# Mutating a minibinder against a MarR family regulator

The target is a MarR family transcriptional regulator from Myxococcota: MSAHHLTFFFDLNRAHATAIRRFDSALGSVHGIGLNDLHLLQVLDQAPGHRLRRTDLAQQLGLTASGVTWMLRPLTKRRLITSQASEDDGRVTFAVLTEPGRQLVADAVPTARRIAAELLDPQVSKEELTRAAAVIARLARD

The starting minibinder: MERIRRIVRKTGNPALIEAFEAFVRSGGEERYYAAKALWDEIAEALSQIEFEGEDIPAIEDLLDELYEVIPDYRNR

In silico complex, binder last:
């Protein structure tokens, strides 16, 4: 029983690693980012005002404060994100998606969608994907 | 570093203070580990809103310095 549970997570880890390599190759060559970078940028793009506090961004991505802080640095250097102090409390800062960042998301999402379809369409039925997605979503909320 | 030390001590956060002093004293191979430890404590302190707003630009400059020291592998 516990061996089956552990095997599931080893398989999930390998599937994730394989998928990330495919996404990062395609996104990297055209847009200079990886899938995790795109996810972060898209979360900001979908947020009110295209901004979030660092802690809220980390929570939505399932990352530590340290991890999200690390990811933000190169994106800031490329001017895809900027930092802004809150008008209400100067101690609070937002990660803000810039206009170039919004354009990058718009350009990269079609590339990412194509790769996702290539990875899934030949191997997984619609019904299987729906069930698997539901399981994964429950794990992501924990 | 004297200004950063005052900012860090002002938080009253013992783990952050210890990580900062360890980084300042570090050298050689130990510097990478000390920089990573300080990075983690700063990121947590920012998350917990432990810095005064006027001090945040100095803390961001320190993060930029640490970024250049930390081996990329350990943060991914």
């Amino acid at each position: 029983m516990s061996a089956h549970h552990l095997t599931f997570f080893f398989d999930l880890n390998r599937a994730h690693a394989t998928a990330i390599r495919r996404f990062d190759s395609a996104l990297g060559s055209v847009h200079g980012i990886g899938l995790n970078d795109l996810h972060l940028l898209q979360v900001l793009d979908q947020a009110p005002g295209h901004r979030l506090r660092r802690t809220d961004l980390a929570q939505q991505l399932g990352l530590t404060a340290s991890g999200v802080t690390w990811m933000l640095r190169p994106l800031t250097k490329r001017r895809l994100i900027t930092s802004q102090a809150s008008e209400d409390d100067g101690r609070v800062t937002f990660a803000v998606l810039t206009e170039p960042g919004r354009q990058l998301v718009a350009d990269a999402v079609p590339t990412a969608r194509r790769i996702a379809a290539e990875l899934l369409d030949p191997q997984v039925s619609k019904e299987e994907l729906t069930r698997a997605a539901a399981v994964i979503a429950r794990l992501a909320r924990d | 570093m004297e200004r950063i030390r005052r900012i860090v001590r002002k938080t009253g956060n013992p783990a952050l203070i210890e990580a900062f002093e360890a980084f300042v004293r570090s050298g050689g191979e130990e510097r990478y580990y000390a920089a990573k430890a300080l990075w983690d404590e700063i990121a947590e302190a920012l998350s917990q809103i432990e810095f005064e707003g006027e001090d945040i630009p100095a803390i961001e400059d320190l993060l930029d310095e640490l970024y250049e020291v930390i081996p990329d592998y350990r943060n991914r």

All structures here are computed, so read every effect on binding as a prediction, not a measurement.

## The binder's loop and helix 4

We begin with I to E at position 49, in a binder loop, and predicted affinity increases. I49 packs against the target's R91 and V92; E49 keeps V92 and forms a salt bridge with the target's R53. The binder's A43, L46 and E50 also gain contacts, while I56 leaves R91. An acid probably suits this arginine-rich patch, and the variant becomes the current lead.

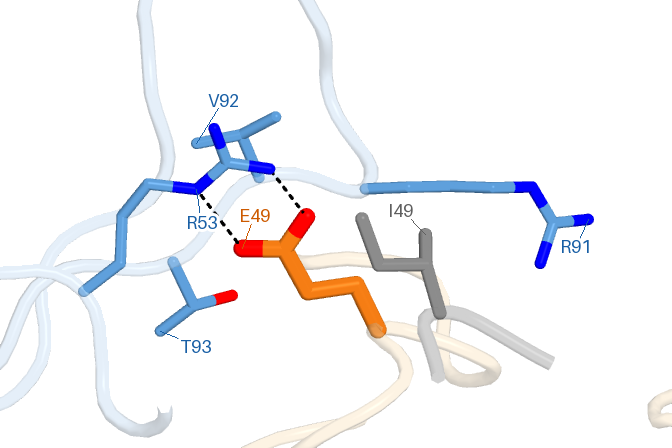
I to E at position 49 near target R53, R91 and V92, with the old side chain gray, the new one orange and target residues blue. Dashes in these pictures mark polar contacts in a single prediction; some don't hold up in repeat predictions, and the text doesn't count them.

With P to T at position 71, in helix 4, the binder is more likely to bind, by the model. The proline makes no lasting contact, whereas threonine rests against the target's W70 and may also fit the helix better. T71 joins E49 in the current lead.

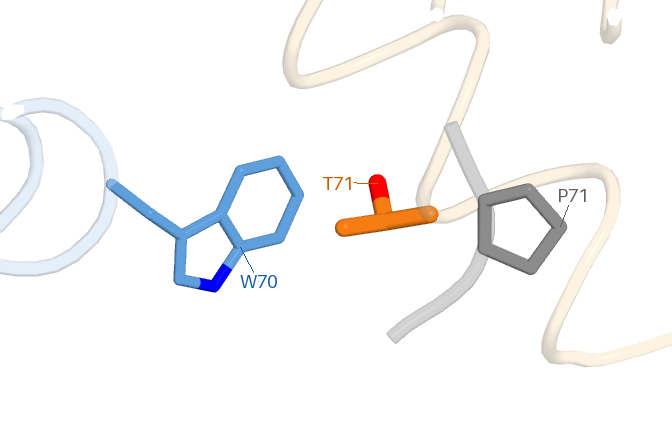
P to T at position 71, beside target W70.

Back in the loop, E to L at position 50 leaves predicted affinity about the same. Either residue hydrogen-bonds to the target's R91 through its own backbone, so the side chain probably matters little. E50 stays.

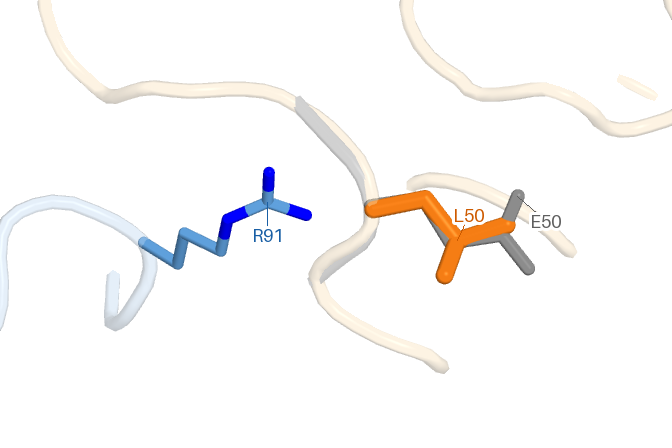
E to L at position 50, with target R91.

Predicted affinity decreases with D to S at position 64, in helix 4. The salt bridge to the target's R73 becomes a hydrogen bond, and the binder's L63 loses its packing there, although E60 gains a bridge to target R54. A neutral hydroxyl seems a weaker partner for R73, so D64 is kept.

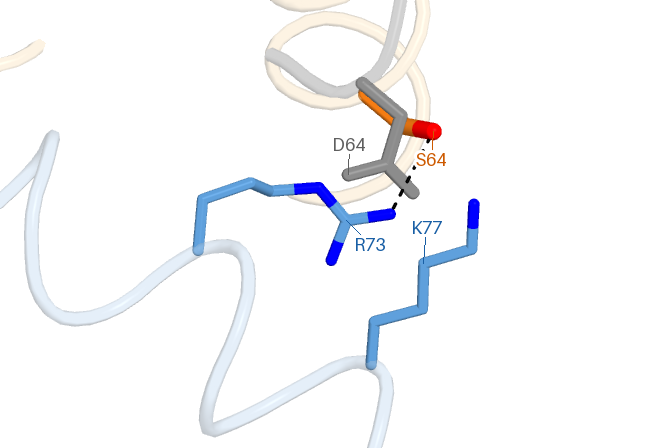
D to S at position 64, near target R73 and K77.

F to Y at position 51 makes no real difference to predicted binding. Both rings only graze the target's G90 and R91 from the loop, and the added hydroxyl finds no partner. The current lead keeps F51.

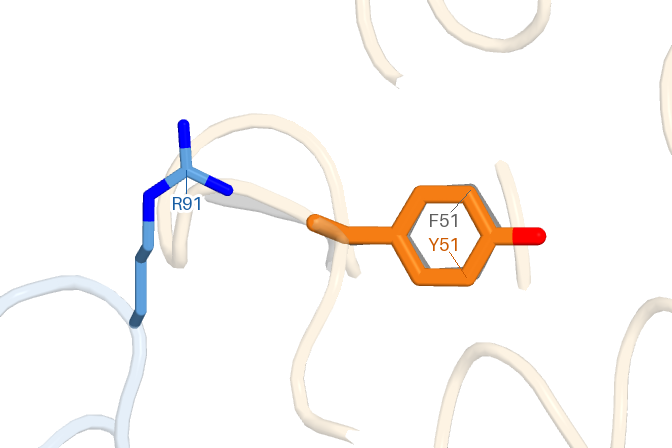
F to Y at position 51, beside target R91.

## Helix 3 and the flanking contacts

After W to D at position 39, in helix 3, the binder is far less likely to bind, by the model. W39 hydrogen-bonds to the target's S66 and lies across S66, T69, W70 and R73. Aspartate only brushes W70, and probably leaves that helical surface uncovered. The mutation is dropped.

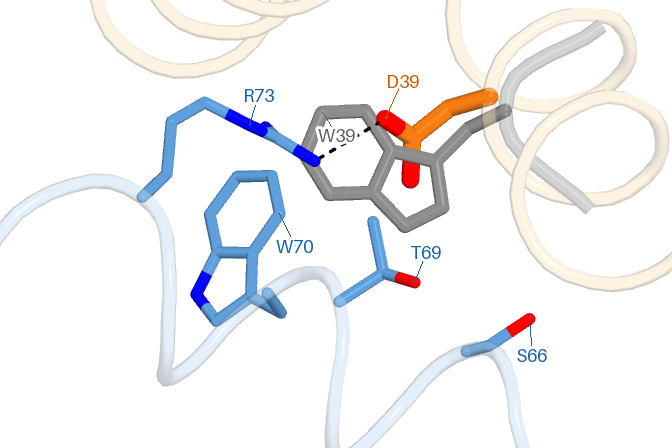
W to D at position 39, facing target S66, T69, W70 and R73.

For E to W at position 49, predicted affinity decreases sharply. The tryptophan packs against the target's R53, R91 and V92, but the salt bridge to R53 is gone. Extra bulk apparently cannot replace the charge, and E49 remains.

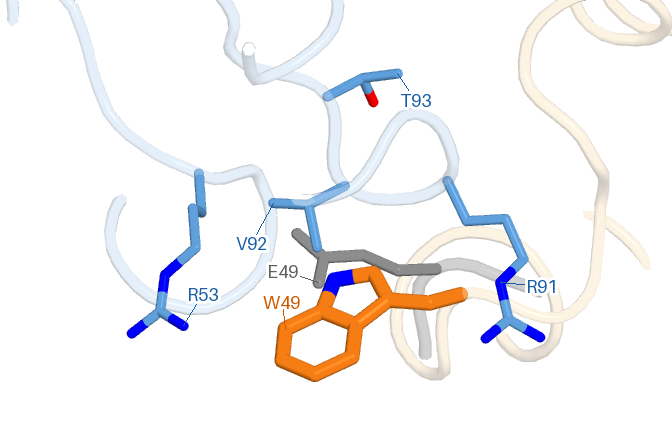
W replacing E at position 49, among target R53, R91 and V92.

W to L at position 39 also brings a large decrease in predicted affinity. Leucine touches the target's S66 and W70, but makes no hydrogen bonds and no longer reaches T69 or R73. Hydrophobicity alone seems insufficient here, so the current lead is unchanged.

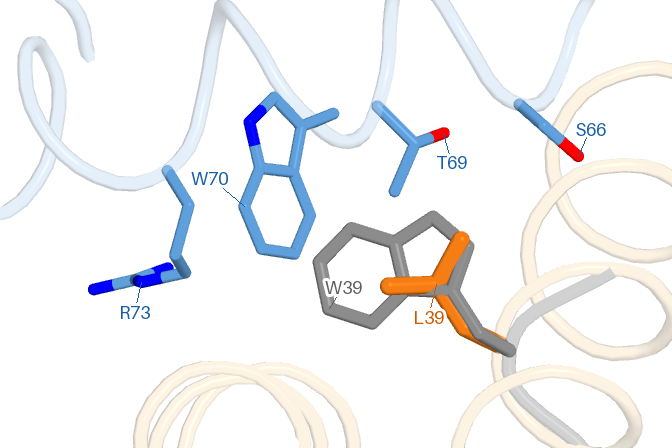
W to L at position 39, with target S66, T69, W70 and R73.

D to T at position 64 makes the binder less likely to bind, by the model. Like serine, threonine offers the target's R73 a hydrogen bond in place of a salt bridge, while the binder's E60 again picks up R54. The missing charge is the likely common cause, and we keep D64.

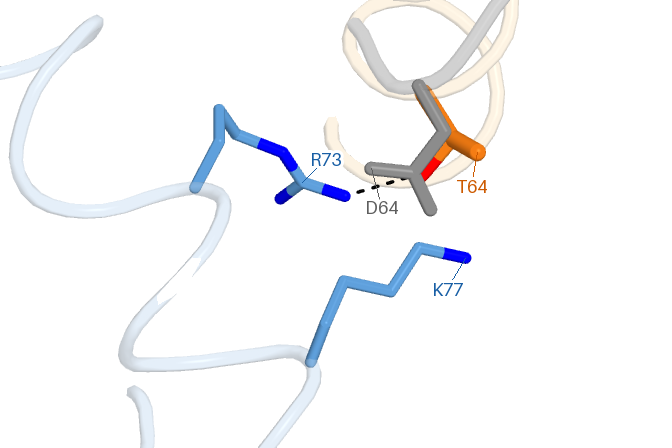
D to T at position 64, near target R73 and K77.

The mutation E to I at position 49 restores the starting residue, and predicted affinity decreases steeply. Isoleucine returns to the target's R91 and V92, giving up the R53 bridge. The binder's E60 gains R54, but A43, L46 and G53 lose contacts, suggesting that E49 helps seat the surrounding region. It stays.

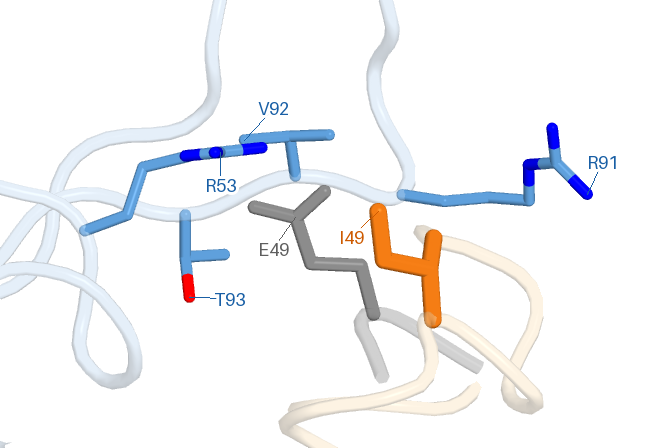
E to I at position 49, near target R53, R91 and V92.

With E to F at position 60, in helix 4, predicted affinity decreases. The glutamate packs and forms a salt bridge with the target's R73, and hydrogen-bonds to S83 on a strand; phenylalanine merely leans on S83. The binder's D64 and E68 find new salt bridges, but W39, L63 and Y67 lose some packing. E60 may help hold R73 in place, and is retained.

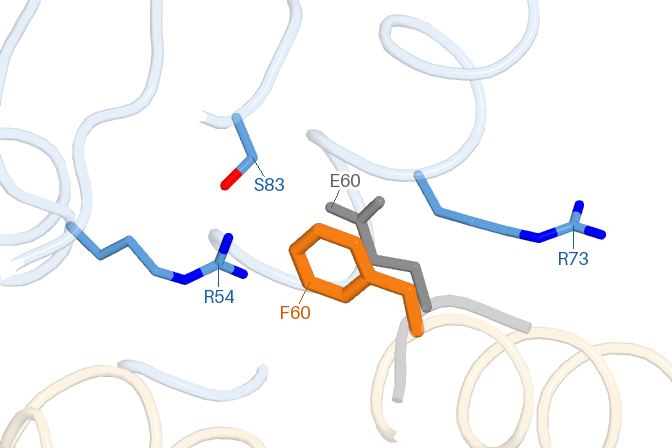
E to F at position 60, among target R54, R73 and S83.

W to F at position 39 gives a variant that is more likely to bind, by the model. Phenylalanine gives up the target's S66, hydrogen bonds included, yet still covers T69, W70 and R73. Elsewhere, the binder's E60 gains a salt bridge to R54, and E68 to K77. Given the aspartate and leucine results, a broad aromatic ring appears to be what counts, though the new bridges may contribute. This becomes the current lead.

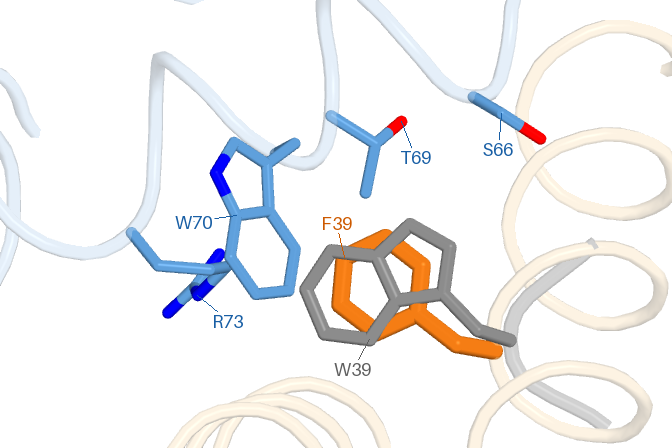
W to F at position 39, against target S66, T69, W70 and R73.

## Around the target's S66–R73 helix and G90–R91 loop

Predicted affinity holds steady with E to Q at position 52, in the binder's loop. The salt bridge to the target's R91 disappears, leaving only glancing contact with G90 and R91. The contacts don't explain why this costs so little. E52 stays.

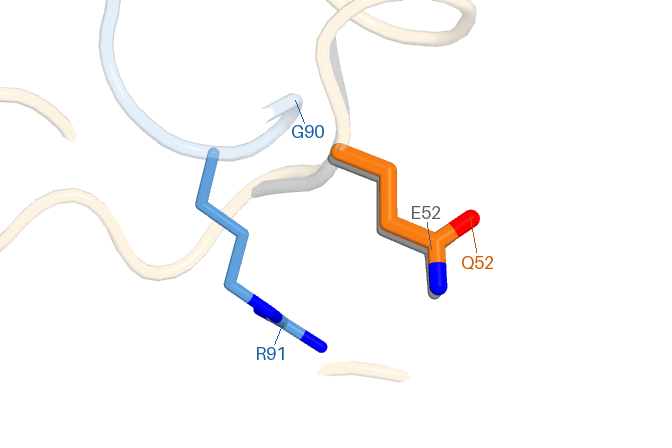
E to Q at position 52, beside target G90 and R91.

D to N at position 40, in helix 3, is about neutral for predicted binding. The amide hydrogen-bonds to the target's S66 just as the carboxylate does, so charge seems unnecessary with this uncharged partner. The current lead keeps D40.

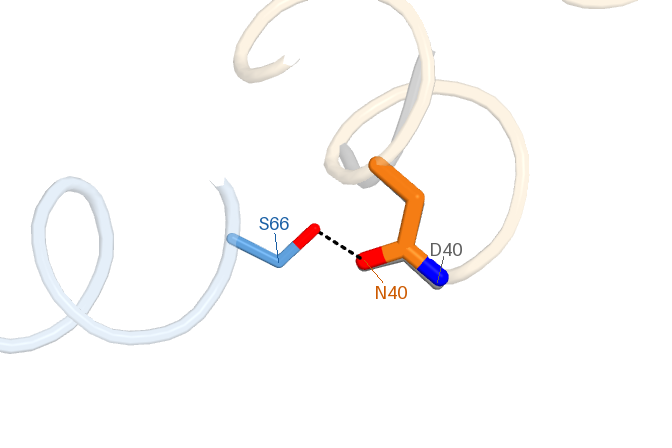
D to N at position 40, with target S66.

L to S at position 63, in helix 4, leaves the binder much less likely to bind, by the model. Leucine packs against the target's T69 and R73, while serine scarcely reaches T69. The binder's F39 and E60 also lose interactions with R73, and the salt bridges from D64 and E68 rearrange. L63 probably supports this whole cluster, and it is kept.

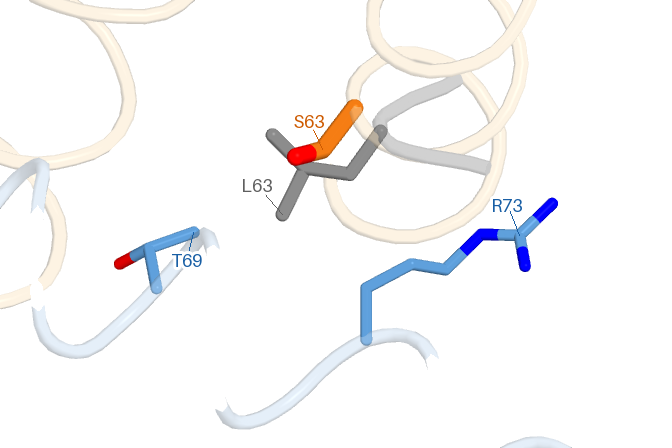
L to S at position 63, facing target T69 and R73.

Further along that helix, I to T at position 70 decreases predicted affinity. Both side chains touch the target's W70, so the contacts alone give no reason. A smaller, more polar residue plausibly covers the indole less well. The binder retains I70.

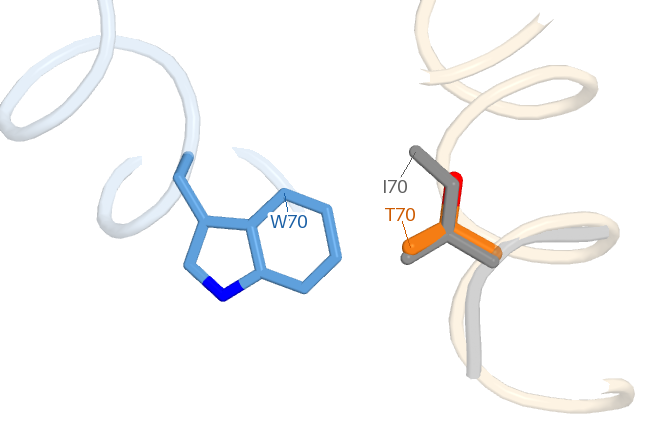
I to T at position 70, against target W70.

With G to L at position 53, at the start of helix 4, the binder is less likely to bind, by the model. Its backbone hydrogen bond to the target's G90 survives, and leucine adds packing against A85, G90 and R91. Added contact does not account for a loss; perhaps the side chain crowds the target's loop or strains a backbone suited to glycine. G53 remains.

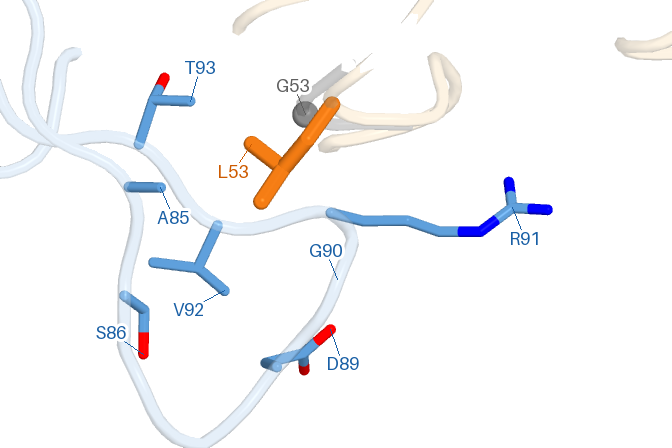
G to L at position 53, near target A85, G90 and R91.

F to M at position 51 leaves predicted affinity essentially unchanged. Phenylalanine skims the target's R91, and methionine skims G90 and R91. As with tyrosine, this position seems too peripheral to matter, and F51 stays.

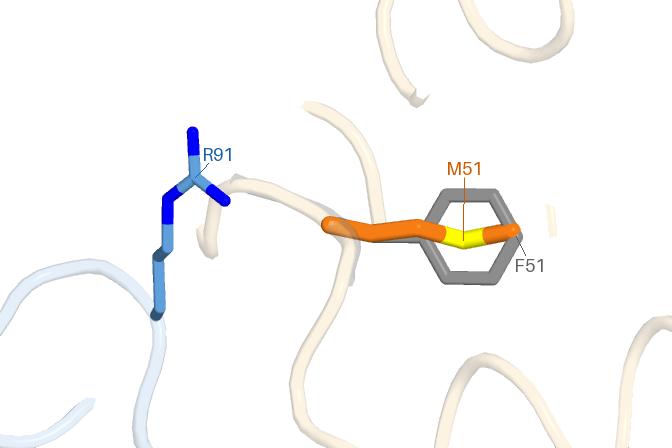
F to M at position 51, beside target R91.

## The interface as a whole

The best design carries I to E at position 49, P to T at position 71 and W to F at position 39. By the model, it is far more likely to bind than the starting design, and its interface is confidently predicted.

Its sequence: MERIRRIVRKTGNPALIEAFEAFVRSGGEERYYAAKALFDEIAEALSQEEFEGEDIPAIEDLLDELYEVITDYRNR

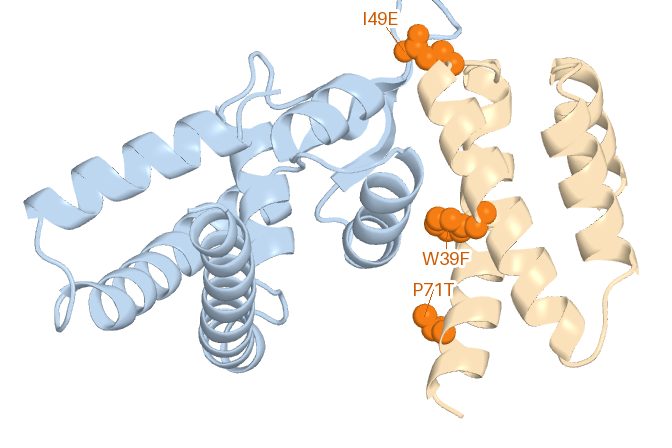
The final complex, with the target pale blue, the binder pale orange and the side chains that differ from the start as orange spheres.

The predictions favor close packing over the target's T69, W70 and R73. That calls for an aromatic ring at binder position 39, with phenylalanine the best tried, and hydrophobic bulk at 63 and 70. Threonine is preferred to proline at 71, where it joins the binder's Y67 and I70 on W70.

Around that patch, the predictions favor acids facing the target's arginines: E49 for R53, E60 for R54 and R73, and D64 for R73. Binder positions 40, 50, 51 and 52 tolerate the substitutions tried, so not every charge is essential.

The mutations to avoid, by the model, are those that neutralize 49, 60 or 64, remove the ring at 39, put small polar residues at 63 or 70, or add bulk at the binder's G53, where its backbone meets the target's loop.